# Designing a minibinder for a bacterial tail assembly chaperone

The binder covers a mostly helical surface of a bacterial tail assembly chaperone, where hydrophobic side chains lie among charged ones beside a stretch of loop. The binder is a 75-residue miniprotein that meets this surface with its first and third helices.

Target sequence: MSDNHLTADELLAGAQARYAVTIPAEIVQPGQATATARELVVQLQPITIGTFQLIMRAAKQDSSLIPLLLIKEALVEPSLSLEQVKRMHLGMVDFLIAHIREISGMTEKKSH

Starting binder: DDDEEKEEMLEIMKDILEILEILAKASGGGEDVVESAKKEFEKVTSKDPIDLDDLLELLISMIQFLFDLIIPMLR

This is the structural model for those sequences.
């Protein structure tokens, strides 16, 4: 028998959690020598279902915004505007989206 | 239980299905999975009352599929 004894605070703690993610130097500055390139550590948060709804509605006219809005909402530190996210090169976008999926629990299905 | 919560989830799921269809057509694959999700949505929503656990399970699977479409799109 499964019991769900989570309080509202415990349920929301995961949604407000910050996950440190290390961005490899070759993604931060593609093509730069590793001696001058540095890894960056950013803080991500999981995307909630309510935030997903807002993103879907905002991107209804332009679905190419979905990955950008996901990054904007999930990236807590540094906090970027949508215009700043639009300037990211595709390798960075791809890297961040994969990690956002992982921390939101969307890469593996739990049994229970 | 709460009709307001169910209505909100239904709107979210409709928004996601619309986006899934657009993304699947753009990627050239997964349209059959989107059609299956639409049929399951109709099945779940035809119940009276609608089972909130069924809605949540389907919503999560649709979000998982959304990520499956987004990641290849970026490559």
């Amino acid at each position: 028998m499964s019991d769900n004894h989570l309080t509202a605070d415990e349920l929301l703690a995961g949604a407000q959690a910050r996950y440190a993610v290390t961005i490899p130097a070759e993604i931060v500055q593609p093509g730069q020598a590793t001696a001058t390139a540095r890894e960056l550590v950013v803080q991500l948060q999981p995307i909630t279902i309510g935030t997903f709804q807002l993103i879907m509605r905002a991107a209804k006219q332009d679905s190419s915004l979905i990955p950008l809005l996901l990054i904007k909402e999930a990236l807590v530190e540094p906090s970027l505007s949508l215009e700043q996210v639009k300037r990211m090169h595709l390798g960075m976008v791809d890297f961040l989206i994969a990690h956002i999926r992982e921390i939101s629990g969307m890469t593996e299905k739990k049994s229970h | 239980d709460d009709d307001e919560e169910k209505e909100e989830m239904l709107e979210i799921m409709k928004d996601i299905l619309e986006i899934l269809e657009i993304l699947a057509k753009a990627s050239g694959g997964g349209e059959d999975v989107v059609e299956s999700a639409k049929k399951e949505f109709e099945k779940v929503t035809s119940k009276d009352p609608i089972d909130l656990d069924d809605l949540l399970e389907l919503l999560i699977s649709m979000i998982q599929f959304l990520f499956d479409l987004i990641i290849p799109m970026l490559r």

All structures and binding effects here are computed estimates that no experiment has tested. Each variant is built on, and compared with, the best design so far, called the incumbent. Target residues are always labelled as such, and all others are the binder's.

## E11→Y, I63→F and M73→A

E11 grazes target Q53 and R57, I63 rests against target F52 and M106, and M73 meets target P67. How do these changes affect predicted binding?

Result: The variant is a far poorer predicted binder and is dropped. It has no reliable modelled placement, so its contacts are unknown. A ring at 63 may crowd the hydrophobic surface, but any of the changes could be responsible.

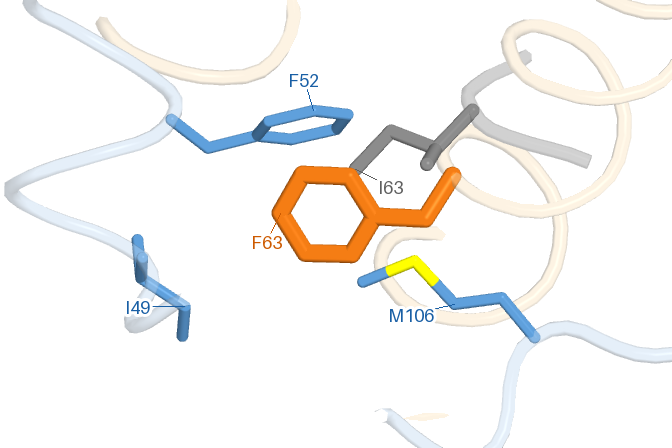
I63→F beside target I49, F52 and M106, with the old side chain gray, the new one orange and target residues blue. These views use one predicted model apiece and draw its polar contacts as dashes; the text goes by what most predictions agree on, which may be fewer bonds.

## D15→H and L59→Y

D15 forms salt bridges with target R57 and K60, while L59 lies against target I49. What happens with rings at both positions?

Result: Predicted binding is much poorer, and the incumbent stays. The binding geometry is uncertain. Histidine gives up the negative charge that complements those basic residues, a plausible cost that cannot be separated from the tyrosine's effect.

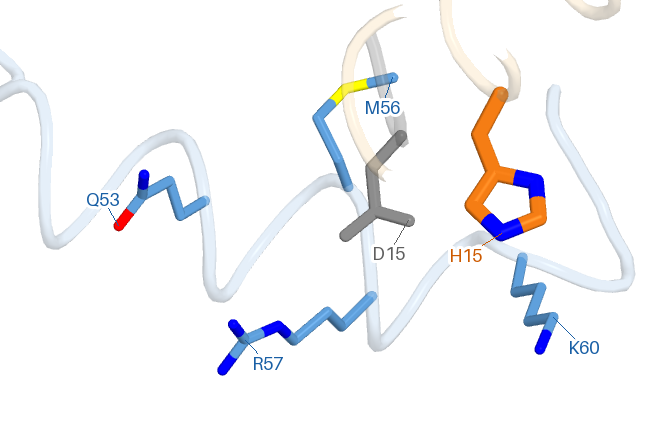
D15→H with target Q53, M56, R57 and K60.

## L59→A and D68→E

L59 covers target I49, and D68 pairs with target R101. How does a shorter hydrophobe fare alongside a longer acid?

Result: This is a much poorer predicted binder, also discarded. No dependable pose emerges. Since glutamate keeps the charge, lost hydrophobic cover at 59 is a reasonable suspect, though the longer acid could also fit badly.

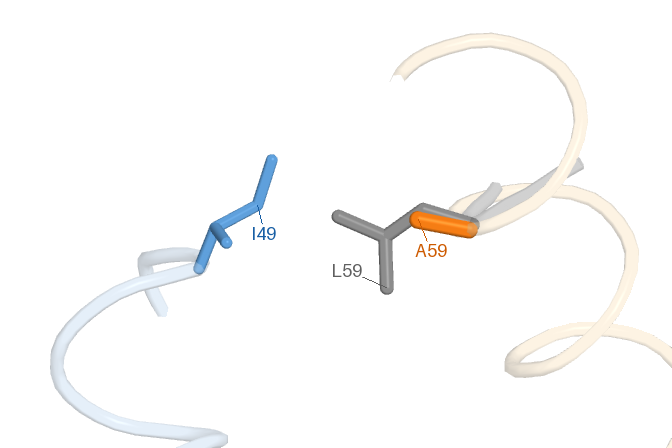
L59→A near target I49, with the variant overlaid on the earlier design's pose.

## I19→V

In the first helix, I19 touches target M56 and K60. What does removing one carbon do?

Result: The variant is a better predicted binder and becomes the incumbent. V19 keeps target M56 and meets target A59 in place of K60, against which D15 now rests. The smaller hydrophobe may let the helix seat more comfortably.

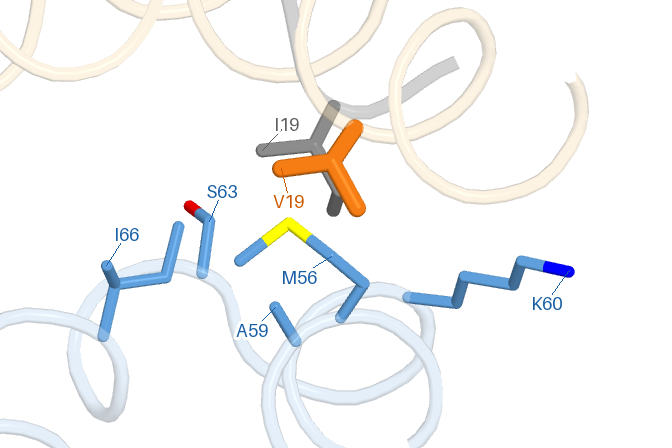
I19→V with target M56, A59, K60, S63 and I66.

## E18→A, I70→Y and L74→I

E18 lies along target K60 and forms a salt bridge with it. I70 touches target I66, and L74 meets target P67, V93 and I97. How does this combination compare?

Result: It is a far poorer predicted binder and is set aside. With no trustworthy pose, the lost charge, the added polar ring and the altered branching at 74 all remain possible causes.

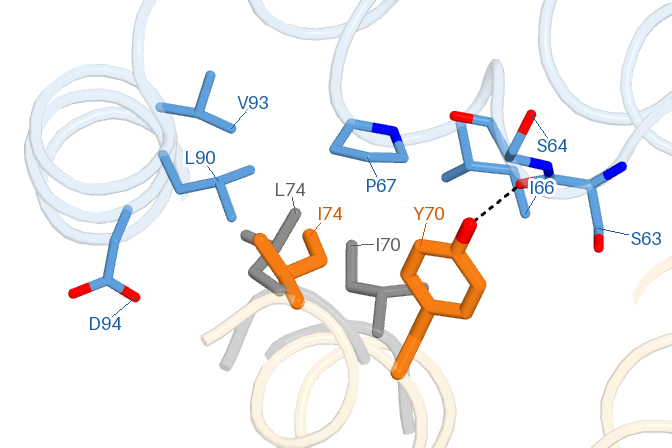
I70→Y and L74→I near target I66, P67, L90, V93 and D94.

## F67→D and L74→Y

F67 sits among target L70, I97, R101 and M106, while L74 contacts target P67, V93 and I97. What follows from an acid at 67 and a ring at 74?

Result: The incumbent stays, as the variant is a much poorer predicted binder. Its placement is unresolved. Burying aspartate among mostly hydrophobic neighbours is probably costly, and tyrosine may be too bulky.

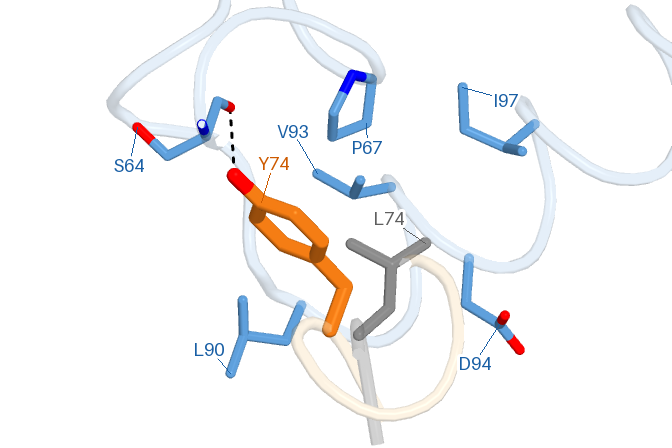
L74→Y near target P67, L90, V93, D94 and I97.

## E7→A and I16→T

E7 has no consistent target contact, whereas I16 touches target F52 and M56. What is the effect of making both smaller?

Result: A better predicted binder emerges, and both changes carry forward. A7 stays clear of the target, and T16 keeps target F52. The contacts do not explain the gain, although alanine may stabilize the helix.

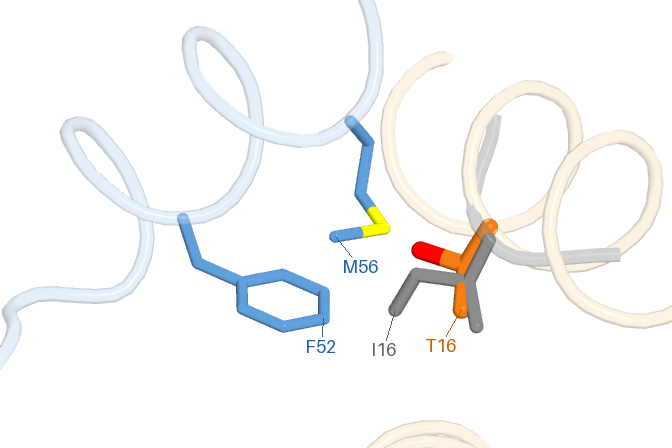
I16→T beside target F52 and M56.

## E18→Y, L59→R and I60→M

E18 pairs with target K60, L59 touches target I49, and I60 touches target M106. How do these replacements fare?

Result: Together they make a far poorer predicted binder, which is rejected. Y18 only brushes target K60, M60 loses its contact, and R59 still meets target I49. D15 also loses its bonds to target Q53 and R57. Weaker charge pairing and a charge beside a hydrophobe probably outweigh new contacts from V19 and L23.

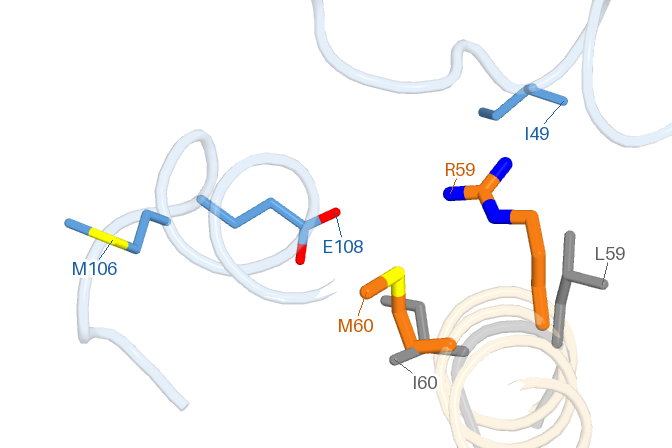
L59→R and I60→M with target I49, M106 and E108.

## D1→S and L56→M

D1, at the chain's tip, has no lasting target contact, and L56 only grazes target I49. What do serine and methionine do here?

Result: This variant is a better predicted binder and takes over as incumbent. S1 remains uninvolved, but binder M56 settles against target I49, which I12 leaves. Q64 gains a hydrogen bond to the backbone of target T107. Methionine's flexible reach may help, though its effect is not isolated.

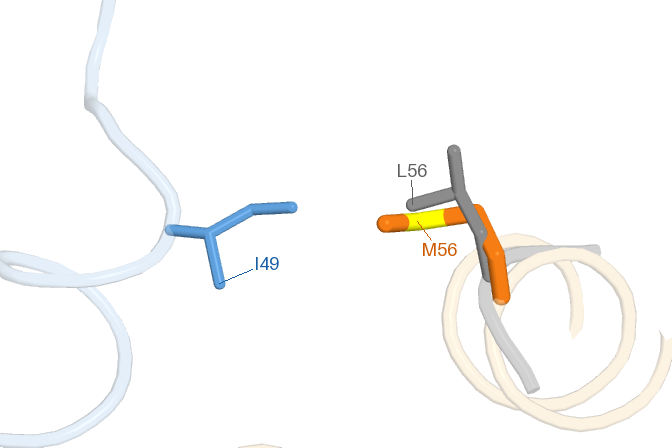
L56→M beside target I49.

## L59→R and F67→A

L59 adjoins target I49, and F67 contacts target L70, I97, R101 and M106. What comes of adding a charge and removing a ring?

Result: Predicted binding is far poorer, so neither change is kept. The model finds no convincing arrangement. Alanine likely leaves a hollow, and arginine may suit target I49 poorly.

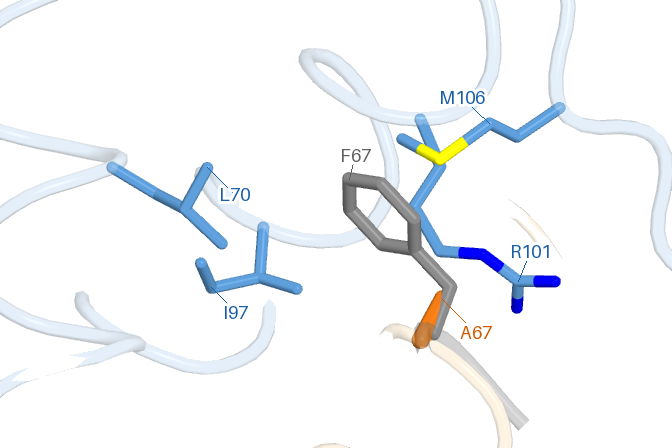
F67→A with target L70, I97, R101 and M106.

## F67→L and R75→Y

F67 has those same neighbours, and the terminal R75 forms a salt bridge with target D94. How do leucine and tyrosine compare?

Result: The variant is dropped as a much poorer predicted binder. L67 retains only target R101, while Y75 loses the bridge and skims target L90. Q64 also loses its hydrogen bond to target R101. Leucine apparently cannot fill the ring's space, but the lost charge may matter too.

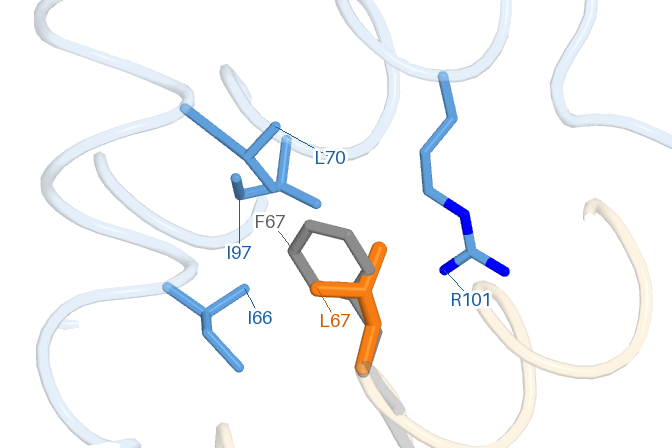
F67→L with target I66, L70, I97 and R101, the old binder overlaid on the new pose.

## F67→M and L74→F

F67 spans target L70, I97, R101 and M106, and L74 touches target P67, V93, D94 and I97. What if the ring moves from 67 to 74?

Result: That gives a far poorer predicted binder, leaving the incumbent in place. M67 keeps its neighbours except target I97, while F74 touches only target D94. Both sites lose hydrophobic contact, suggesting that shape matters as well as hydrophobicity.

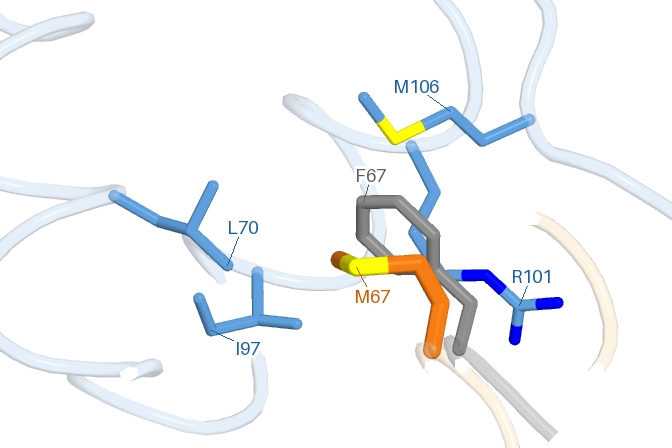
F67→M among target L70, I97, R101 and M106.

## L58→V, L66→V and I70→F

L58 makes no regular target contact, L66 meets target F52, M56 and I66, and I70 touches target I66. How does this redistribution of bulk fare?

Result: It yields a better predicted binder, and all three changes join the incumbent. V58 stays off the target, and V66 keeps target F52 and M56. F70 spreads across target I66, P67, L70 and I97. That broader coverage is a likely benefit, perhaps with V66 making room.

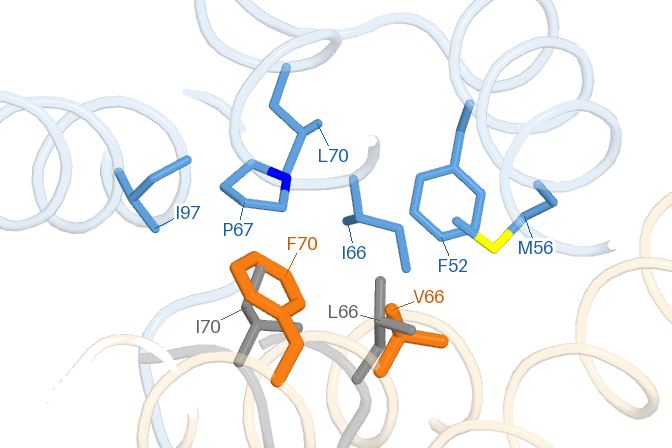
I70→F and L66→V with target F52, M56, I66, P67, L70 and I97.

## F65→Y and L74→A

F65 has no persistent target contact, while L74 rests on target P67 and V93. What do an added hydroxyl and a shortened side chain do?

Result: The variant is a much poorer predicted binder and is not kept. Neither new residue engages the target, and Q64 loses its hydrogen bond to target R101. Losing leucine's hydrophobic contacts seems the likelier cause.

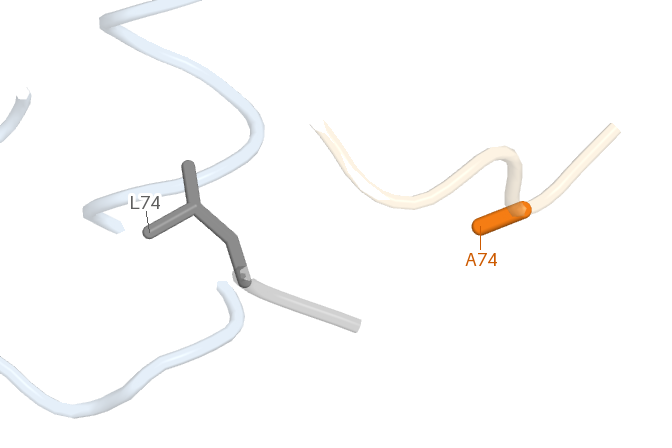
L74→A, with the old binder overlaid on the new pose and no target residue near enough to draw.

## I12→F and F70→V

I12 touches target I49 and Q53, and F70 covers target I66, P67, L70 and I97. What if the first helix gains a ring as the third loses one?

Result: Predicted binding is about the same, and the incumbent remains. F12 adds target F52, whereas V70 gives up target L70 and I97, and D15 loses its bonds to target Q53 and R57. Gains and losses may cancel.

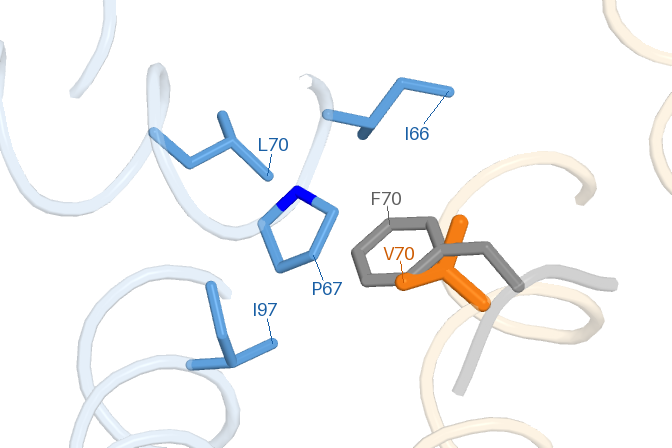
F70→V with target I66, P67, L70 and I97.

## T16→V, E18→D and F70→K

T16 meets target F52 and M56, E18 pairs with target K60, and F70 covers target I66, P67, L70 and I97. How does this set perform?

Result: Being a far poorer predicted binder, it is discarded. V16 keeps target F52, and D18 preserves the salt bridge. K70 hydrogen-bonds to the backbone of target S63 but loses target L70 and I97. Valine lost those too without such a drop, so charge on this hydrophobic patch may be the problem.

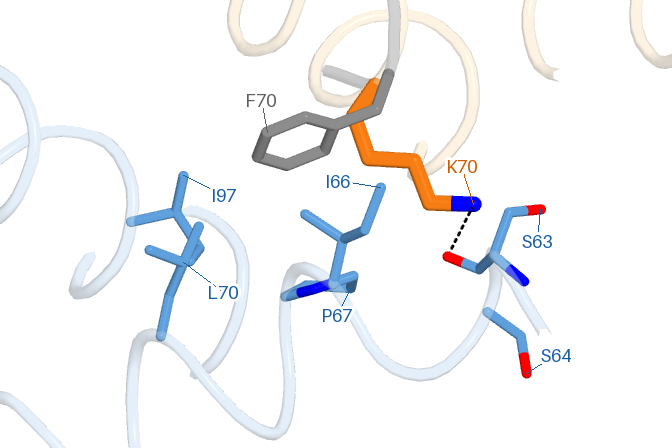
F70→K near target S63, S64, I66, P67, L70 and I97.

## L59→I and F65→L

L59 contacts target I49, and F65 has no stable target partner. What do these hydrophobic swaps do?

Result: The variant is neither a better nor a poorer predicted binder, so the incumbent stands. I59 keeps target I49, and L65 stays off the interface. A similarly sized hydrophobe appears sufficient at 59.

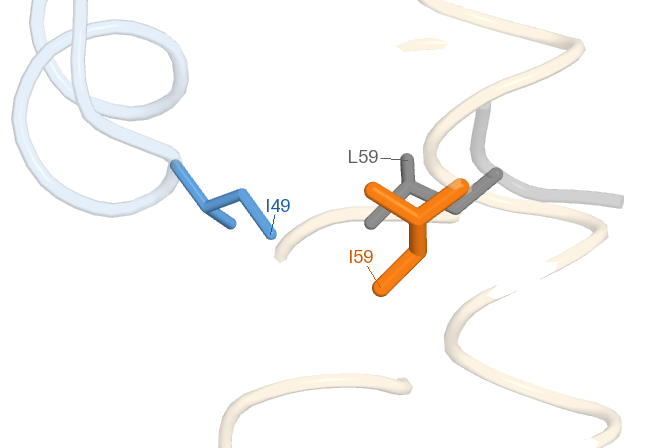
L59→I beside target I49.

## M56→F, Q64→Y and R75→H

Binder M56 touches target I49, and R75 pairs with target D94. Q64 lies against target M106 and makes a backbone hydrogen bond with target R101. How do rings fare at these positions?

Result: This is a poorer predicted binder and is not adopted. F56 loses target I49. Y64 keeps target M106 but bonds to the backbone of target G105 instead, and H75 trades the salt bridge for a hydrogen bond. The new bonds may not repay what is lost.

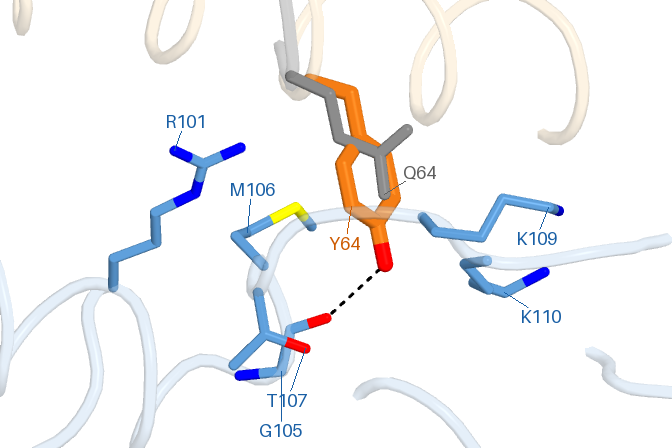
Q64→Y near target R101, G105, M106 and T107.

## The overall best design

The best design carries D1→S, E7→A, I16→T, I19→V, L56→M, L58→V, L66→V and I70→F. It is a far better predicted binder than the start, with a confidently modelled interface.

Final binder: SDDEEKAEMLEIMKDTLEVLEILAKASGGGEDVVESAKKEFEKVTSKDPIDLDDLMEVLISMIQFVFDLFIPMLR

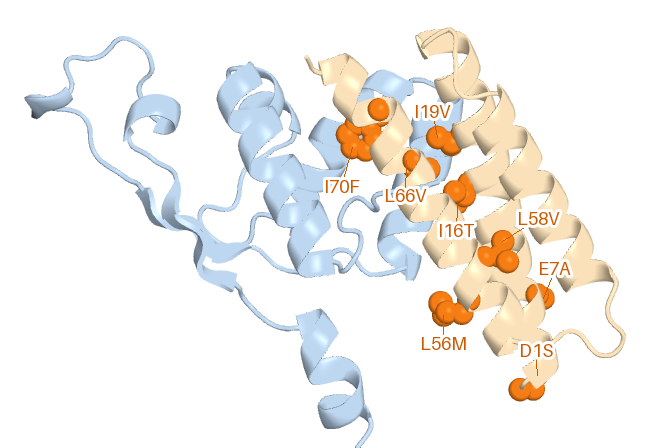
The final complex, with the target pale blue, the binder pale orange and side chains that differ from the start as orange spheres.

## What this target wants

The predictions favor a hydrophobic face on the third helix. F67 lies against target L70, R101 and M106, and L74 against target P67 and V93. Every variant replacing either is a far poorer predicted binder, though each also carries other changes. Position 70 suits phenylalanine, with valine tolerated alongside F12. Target I49 is served by methionine at 56 and leucine or isoleucine at 59, while I63 and V66 cover target F52.

On the first helix, the predictions favor compact side chains: valine at 19 and, less certainly, threonine at 16. Polar partners complete the interface, with D15 and E18 facing target K60, D15 also reaching target R57, Q64 and D68 at target R101, and R75 at target D94.

The modelled outcomes argue against charges at 59, 67 or 70, against shrinking or reshaping F67 and L74, and against giving up the acids at 15 and 18.